Editing a Nanobody Against an IS110-like Transposase Domain

The target is a Transposase IS110-like N-terminal domain-containing protein from Actinomycetes, possibly just one domain of it.

Target sequence: MFYVGIDVHRKRSQVAVIDQDGQVLANRNVPNGVEPILKVIGGLPPGTPAASGAAYGTSWLVELLEDYGFAPHLVHPSRCKVIASARLKNDKAGAAILGQLLRADLLPEA

Starting nanobody, numbered sequentially along the chain: QVQLVESGGGLVRPGGSLRLSCAASGSIPRLTLMGWYRQAPGKQRELVARITKRGITFYADSVKGRFTISRDNAKNAVYLQMNSLKPEDTAVYYCNAVQSSRTYVEYWGQGTQVTVSS

Predicted structure:
Amino acid sequence: MFYVGIDVHRKRSQVAVIDQDGQVLANRNVPNGVEPILKVIGGLPPGTPAASGAAYGTSWLVELLEDYGFAPHLVHPSRCKVIASARLKNDKAGAAILGQLLRADLLPEA
Amino acid sequence: QVQLVESGGGLVRPGGSLRLSCAASGSIPRLTLMGWYRQAPGKQRELVARITKRGITFYADSVKGRFTISRDNAKNAVYLQMNSLKPEDTAVYYCNAVQSSRTYVEYWGQGTQVTVSS
């Protein structure tokens, strides 16, 4: 079982892949876009849950995730102190915390 | 209920080509993701290629540049063009389709044999 955390920034995204034991299998910075994202996560099983920050202008990512068969989970990062703090530290921490909270069933979704 | 039926398998020499076809029939739900998996004797089933309704593709590293997946949404069909075939490609190839829903449902074909041998 895998869990994905995606933190989308203006031109690039940070993508973390986490296994069921919480081990970070990948945490990569890629250009925004379909192909760069799928290079990291495209081999994962259909139905893999993926957490992303809900923000204006990220509908392309939700459409990609749904169209490819992932299970998207959206969170507003400003509503969770743990996520907001991790994002301030660095990009890798922001993507990883999204995936870890998703794995733990602790993601504060709408 | 939806049924997936594969065709196009067979015996081919190394370096040859085959084209697999898979068509959905019956009460066809909205299918978002379609693809091909394969299973060689004594091995686990592995992903070969996937394609979304909008034409976005993914390939396993072992087949990149040799295999091409394509899709006809009007016919609810998916195809796999297999070029430069190797003995390692010998397997039963299964068509797969995913229904877009919160409950997430996969459908599988019965498989078609591909054998690459001298």

All structures and outcomes here are computed rather than measured, and each change in binding reflects how a structure prediction model scores that variant's interface.

1. What does R50W+Y104S do to the starting nanobody, our first template? Its R50, in CDR2, hydrogen-bonds to the backbone of target G42 and L44 and rests against target P46 and Y68, while its Y104, in CDR3, lies on target P46 and G47. Predicted affinity is much lower, and the model cannot place the variant reliably. Tryptophan probably cannot reproduce arginine's hydrogen bonds, but serine also removes a ring, so either edit could be responsible.

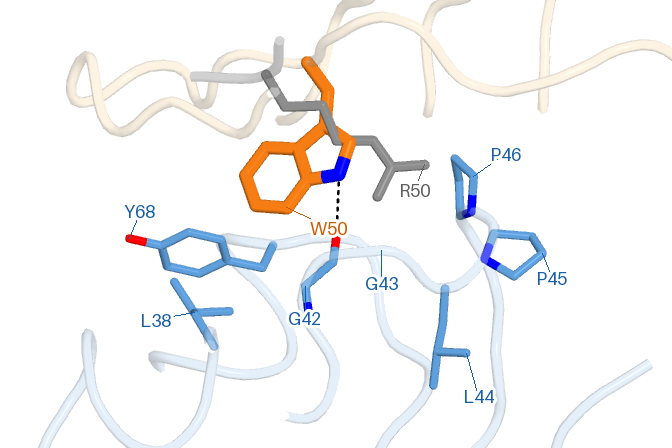
R50W near target G42, L44, P46 and Y68, with the old side chain gray, the new one orange and target residues blue. The close-ups each come from a single predicted structure, whose polar contacts are dashed; the discussion ignores those that don't recur across predictions.

2. Can lysine stand in for the arginine that bonds to the target's G42 and L44 backbone, as in R50K? The variant is far inferior by the score, with no dependable pose. Positive charge alone is evidently not enough. Arginine's flat guanidinium group can donate hydrogen bonds to several carbonyls at once, a geometry that lysine's single amino group probably cannot match.

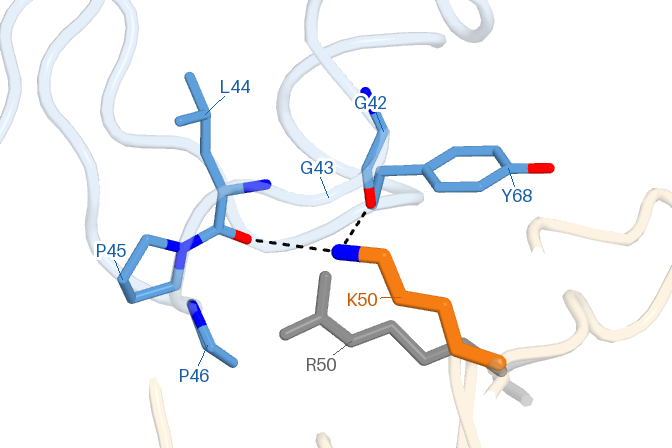
R50K beside target G42, L44, P46 and Y68.

3. What about L33F+R54N? The binder's L33, in CDR1, sits against target P46 and Y68, and its R54, in CDR2, touches target D67 and forms a salt bridge with target E63. The pair is predicted to be harmful, and the binding geometry becomes uncertain. Phenylalanine may crowd the leucine's space, and asparagine cannot form a salt bridge, but the two effects cannot be separated.

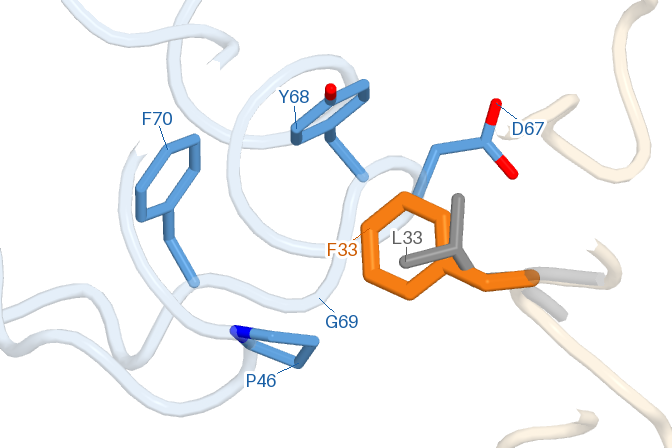
L33F, laid onto the template's pose, near target P46, D67 and Y68.

4. How does R50D+V98Y fare, changing the binder's backbone-bonding arginine along with a CDR3 valine that only grazes target P46? Predicted affinity is far lower, and no trustworthy pose emerges. Aspartate is short and has no hydrogen to donate to the target's carbonyls. That could explain the loss, though the bulky tyrosine may add to it.

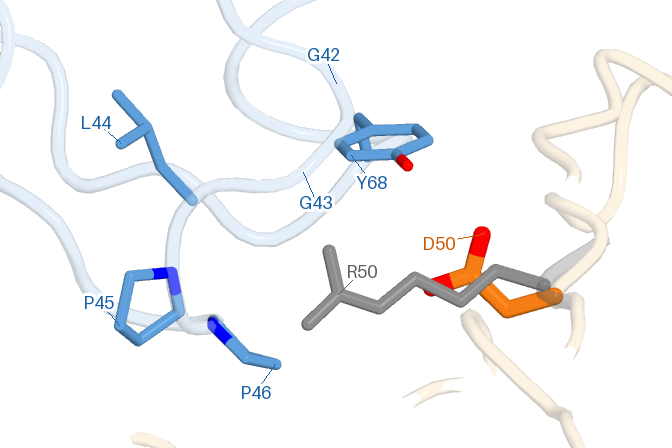
R50D, laid onto the template's pose, near target G42, L44, P46 and Y68.

5. What follows from T32I+T52S? The binder's T32, in CDR1, just brushes target D67, while its T52, in CDR2, hydrogen-bonds to D67 and touches target Y68. This variant is superior by the score and becomes the template. The new S52 keeps the threonine's contacts, and I32 lightly meets target E66, D67 and G69. Elsewhere, the binder's framework L47 reaches target G43, its I56 reaches Y68, and its F58 gains a backbone hydrogen bond with Y68. The nanobody may be settling more closely, though neither edit can be credited alone.

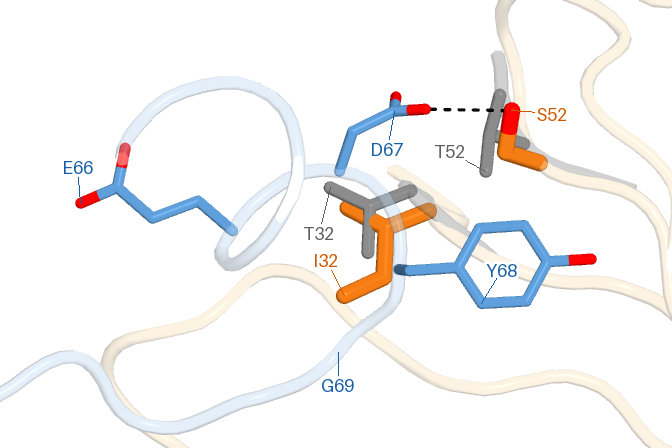
T32I+T52S with target E66, D67, Y68 and G69.

6. Suppose two aromatic rings become aliphatic side chains, with F58I+Y104L? In the template, CDR2's F58 covers target G42, G43 and Y68, and CDR3's Y104 covers target P46, G47 and G69. The result is inferior by the score. Of those partners, I58 retains only G42 and L104 loses G47, while the binder's L47 also parts from target G43. Glycines leave backbone exposed, which a flat ring may cover better than a branched chain, though both edits remain suspects.

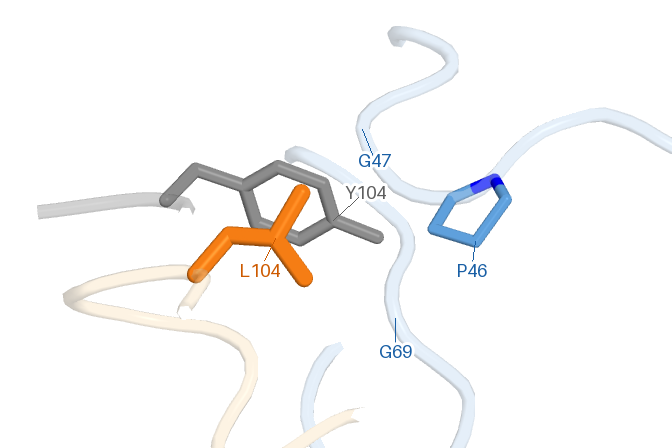
Y104L next to target P46, G47 and G69.

7. What happens with R50S+Y104K, which replaces the binder's arginine at the target's G42 and L44 backbone and its tyrosine over target P46, G47 and G69? Predicted affinity is lower. The new S50 hydrogen-bonds to target Y68 but loses G42 and L44, and K104 touches only G47. The binder's S101 picks up target G69 and a hydrogen bond to the backbone of target F70. These additions may help preserve a pose, but apparently do not repay what is lost.

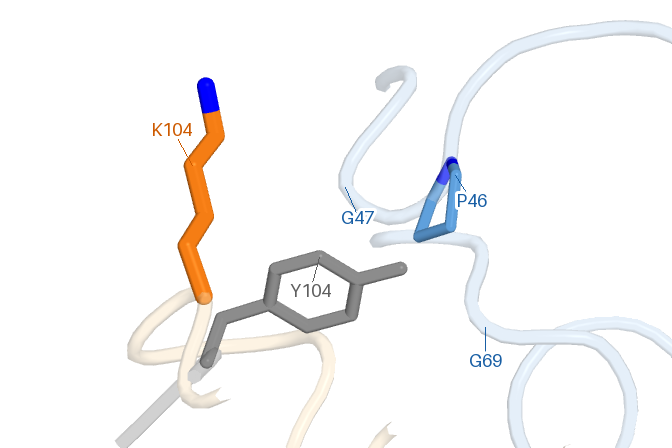
Y104K next to target P46, G47 and G69.

8. What does a negative charge do in CDR2, with I56D? The template's isoleucine lies against the target's helical residues V34, L38 and Y68, and has a backbone hydrogen bond with Y68. The edit is predicted to be helpful and is carried forward. The new D56 keeps V34 and that hydrogen bond, but gives up the packing against L38 and Y68 and sits near the like charge of target D67. These contacts do not explain the gain.

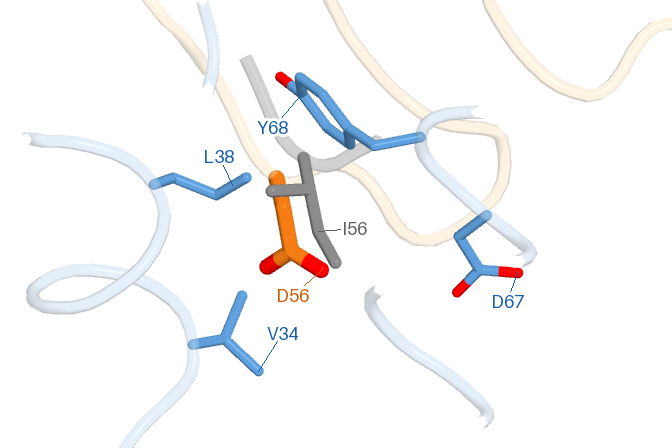
I56D among target V34, L38, D67 and Y68.

9. Now what of R54H+E106W? The template's R54 forms salt bridges with target E63 and D67, while its E106, in CDR3, makes only glancing contact with target P46. By the score, the variant is inferior. The new H54 has just a hydrogen bond to D67, and W106 leans on target P45 and P46. Histidine is shorter than arginine and mostly neutral, so the lost salt bridges may outweigh the added packing, although neither edit is tested alone.

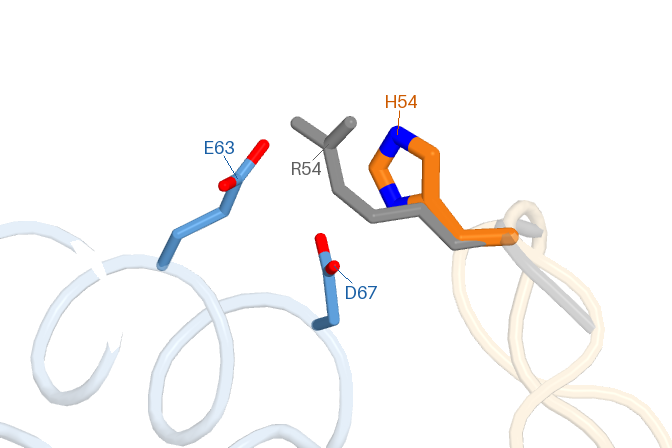
R54H facing target E63 and D67.

10. Can leucine take over the binder's contacts with target G42, G43 and Y68, through F58L alone? Predicted affinity is much lower, and the model finds no convincing placement. Leucine is hydrophobic too, so this single edit suggests that the ring's breadth and flatness matter, in keeping with the contacts that isoleucine loses in trial 6.

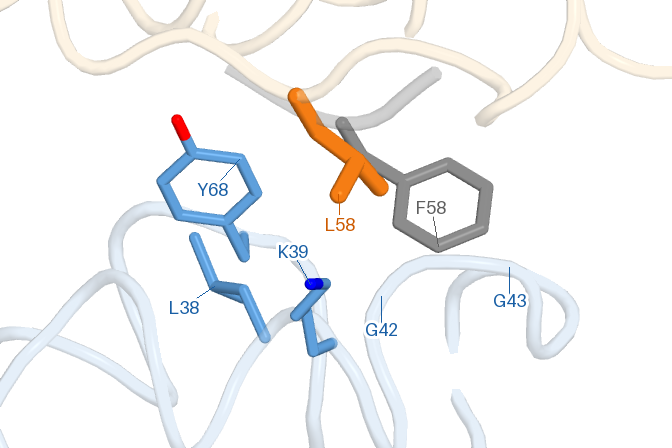
F58L near target G42, G43 and Y68.

11. How about F58W+Y104V, which enlarges the binder's ring over target G42, G43 and Y68 and shrinks its residue over target P46 and G47? The pair is superior by the score and gives us a new template. W58 keeps all of the phenylalanine's contacts, including the backbone hydrogen bond, while V104 touches only P46. Tryptophan plausibly suits the flat glycine surface, and binder position 104 evidently can do without a ring. Which edit brings the gain is unresolved.

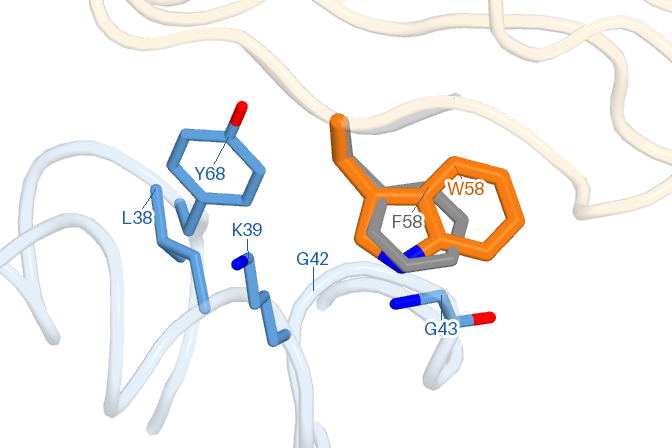
F58W near target G42, G43 and Y68.

12. What if we try W58F+S100K? The template's W58 spans target G42, G43 and Y68, and its S100, in CDR3, has no lasting contact with the target. Predicted affinity is essentially unchanged, so the template stays. F58 makes the same contacts as the tryptophan, K100 skims target F70, and the binder's V104 adds target G69. Either ring seems to serve, which hints that Y104V contributes in trial 11, although the lysine could be masking a difference.

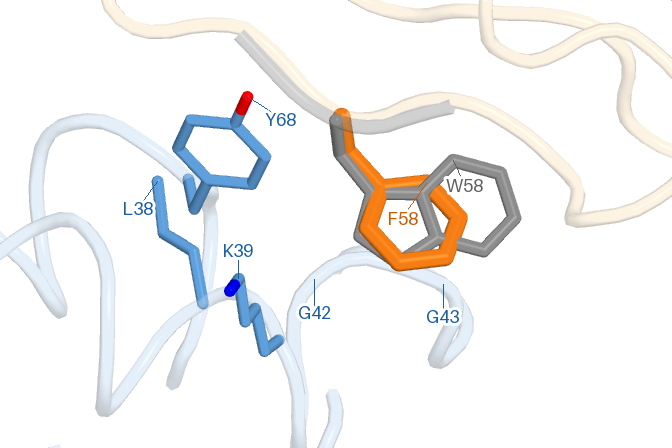
W58F near target G42, G43 and Y68.

13. How do polar side chains fare in W58Q+V104T, replacing the binder's ring on target G42, G43 and Y68 and its valine on target P46? The combination is predicted to be very harmful and leaves no reliable pose. Losing the ring is the likelier cause, given the result with F58L, but threonine's hydroxyl may also sit poorly against the proline.

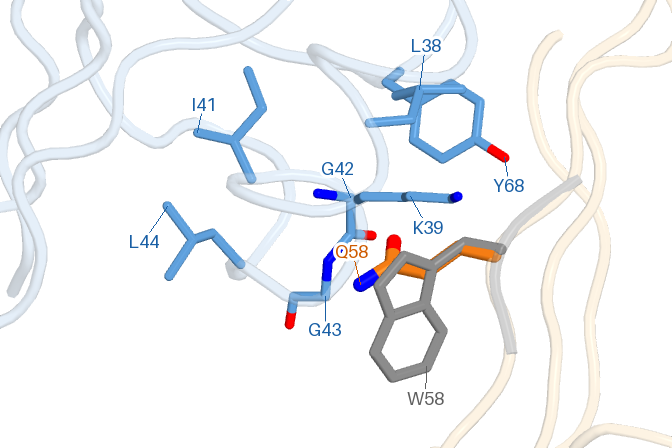
W58Q, laid onto the template's pose, near target G42, G43 and Y68.

14. What comes of I32M+L33R in CDR1? The template's I32 is in light contact with target E66, D67 and G69, and its L33 rests on target Y68. The variant is far inferior by the score, and its position on the target is uncertain. Arginine puts a long, charged chain where a compact hydrophobic one meets the tyrosine, which may be the trouble, though this pair cannot reveal methionine's part.

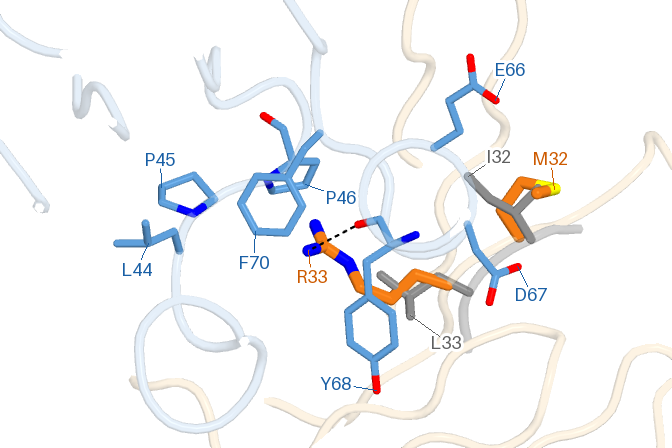
I32M+L33R near target P46, E66, D67 and Y68.

15. What does V98R do, where the binder's valine now sits against target P46? Predicted affinity is far lower. The new R98 still touches P46, and the binder's R50 gains a backbone hydrogen bond with target Y68, but its V104 loses hold of P46. Proline offers no partner for a positive charge, and the longer chain may displace V104, though such modest contact changes hardly account for so large a drop.

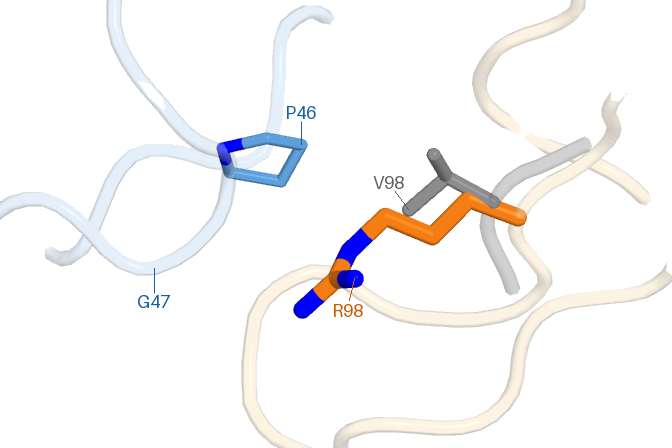
V98R beside target P46 and G47.

16. And what does L33R do by itself, replacing the binder's leucine against target Y68? It is predicted to be strongly harmful, with no credible pose. The arginine is therefore enough to produce a loss like that in trial 14. Together with the variant carrying L33F, this suggests that the site prefers a medium-sized hydrophobic side chain.

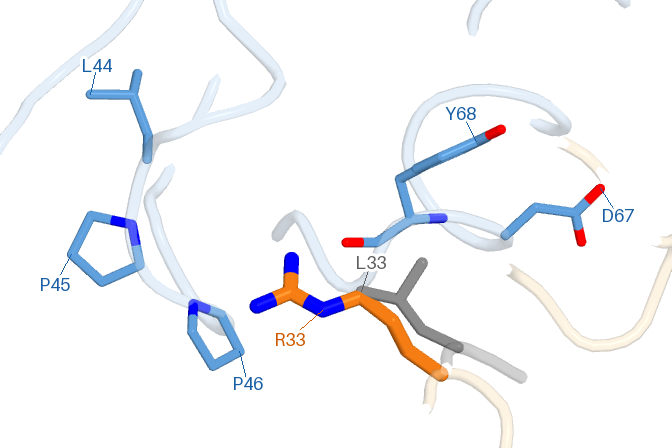
L33R near target P46, D67 and Y68.

The best design overall is the template from trial 11, which carries T32I+T52S+I56D+F58W+Y104V. Its predicted affinity is far higher than the starting nanobody's, and its interface is modelled with confidence.

Final sequence: QVQLVESGGGLVRPGGSLRLSCAASGSIPRLILMGWYRQAPGKQRELVARISKRGDTWYADSVKGRFTISRDNAKNAVYLQMNSLKPEDTAVYYCNAVQSSRTVVEYWGQGTQVTVSS

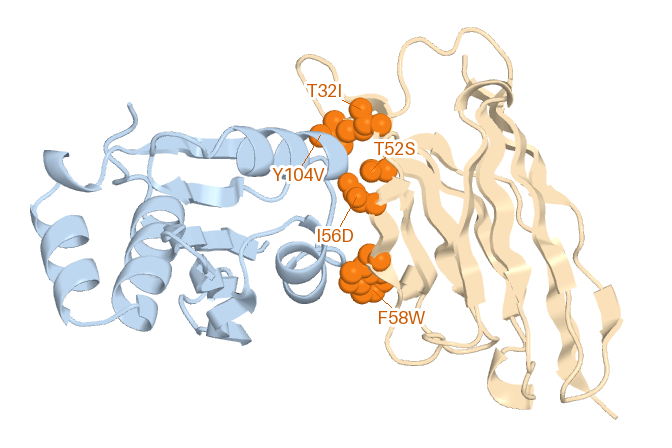
The whole final complex, with the target pale blue, the binder pale orange and the side chains that differ from the start as orange spheres.

So what does this target want from a binder? The predictions favor one that grips both the target's loop from G42 to P46 and its helical D67 and Y68. The clearest needs are in the binder's CDR2: arginine at 50 to hydrogen-bond to the backbone of target G42 and L44, and phenylalanine or tryptophan at 58 to cover target G42, G43 and Y68. Leucine at binder position 33 is favored against Y68, and valine at 98 against target P46, which the binder's V104 and E106 also touch.

With less certainty, since it is only changed in pairs, the predictions favor arginine at binder position 54 for a salt bridge to target D67. The binder's I32, S52 and V104 are favored only as members of their pairs, while its D56 is favored by itself for reasons the contacts leave unclear. The predictions argue against replacing the binder's R50, even with lysine, against non-aromatic side chains at its position 58, and against arginine at its positions 33 and 98.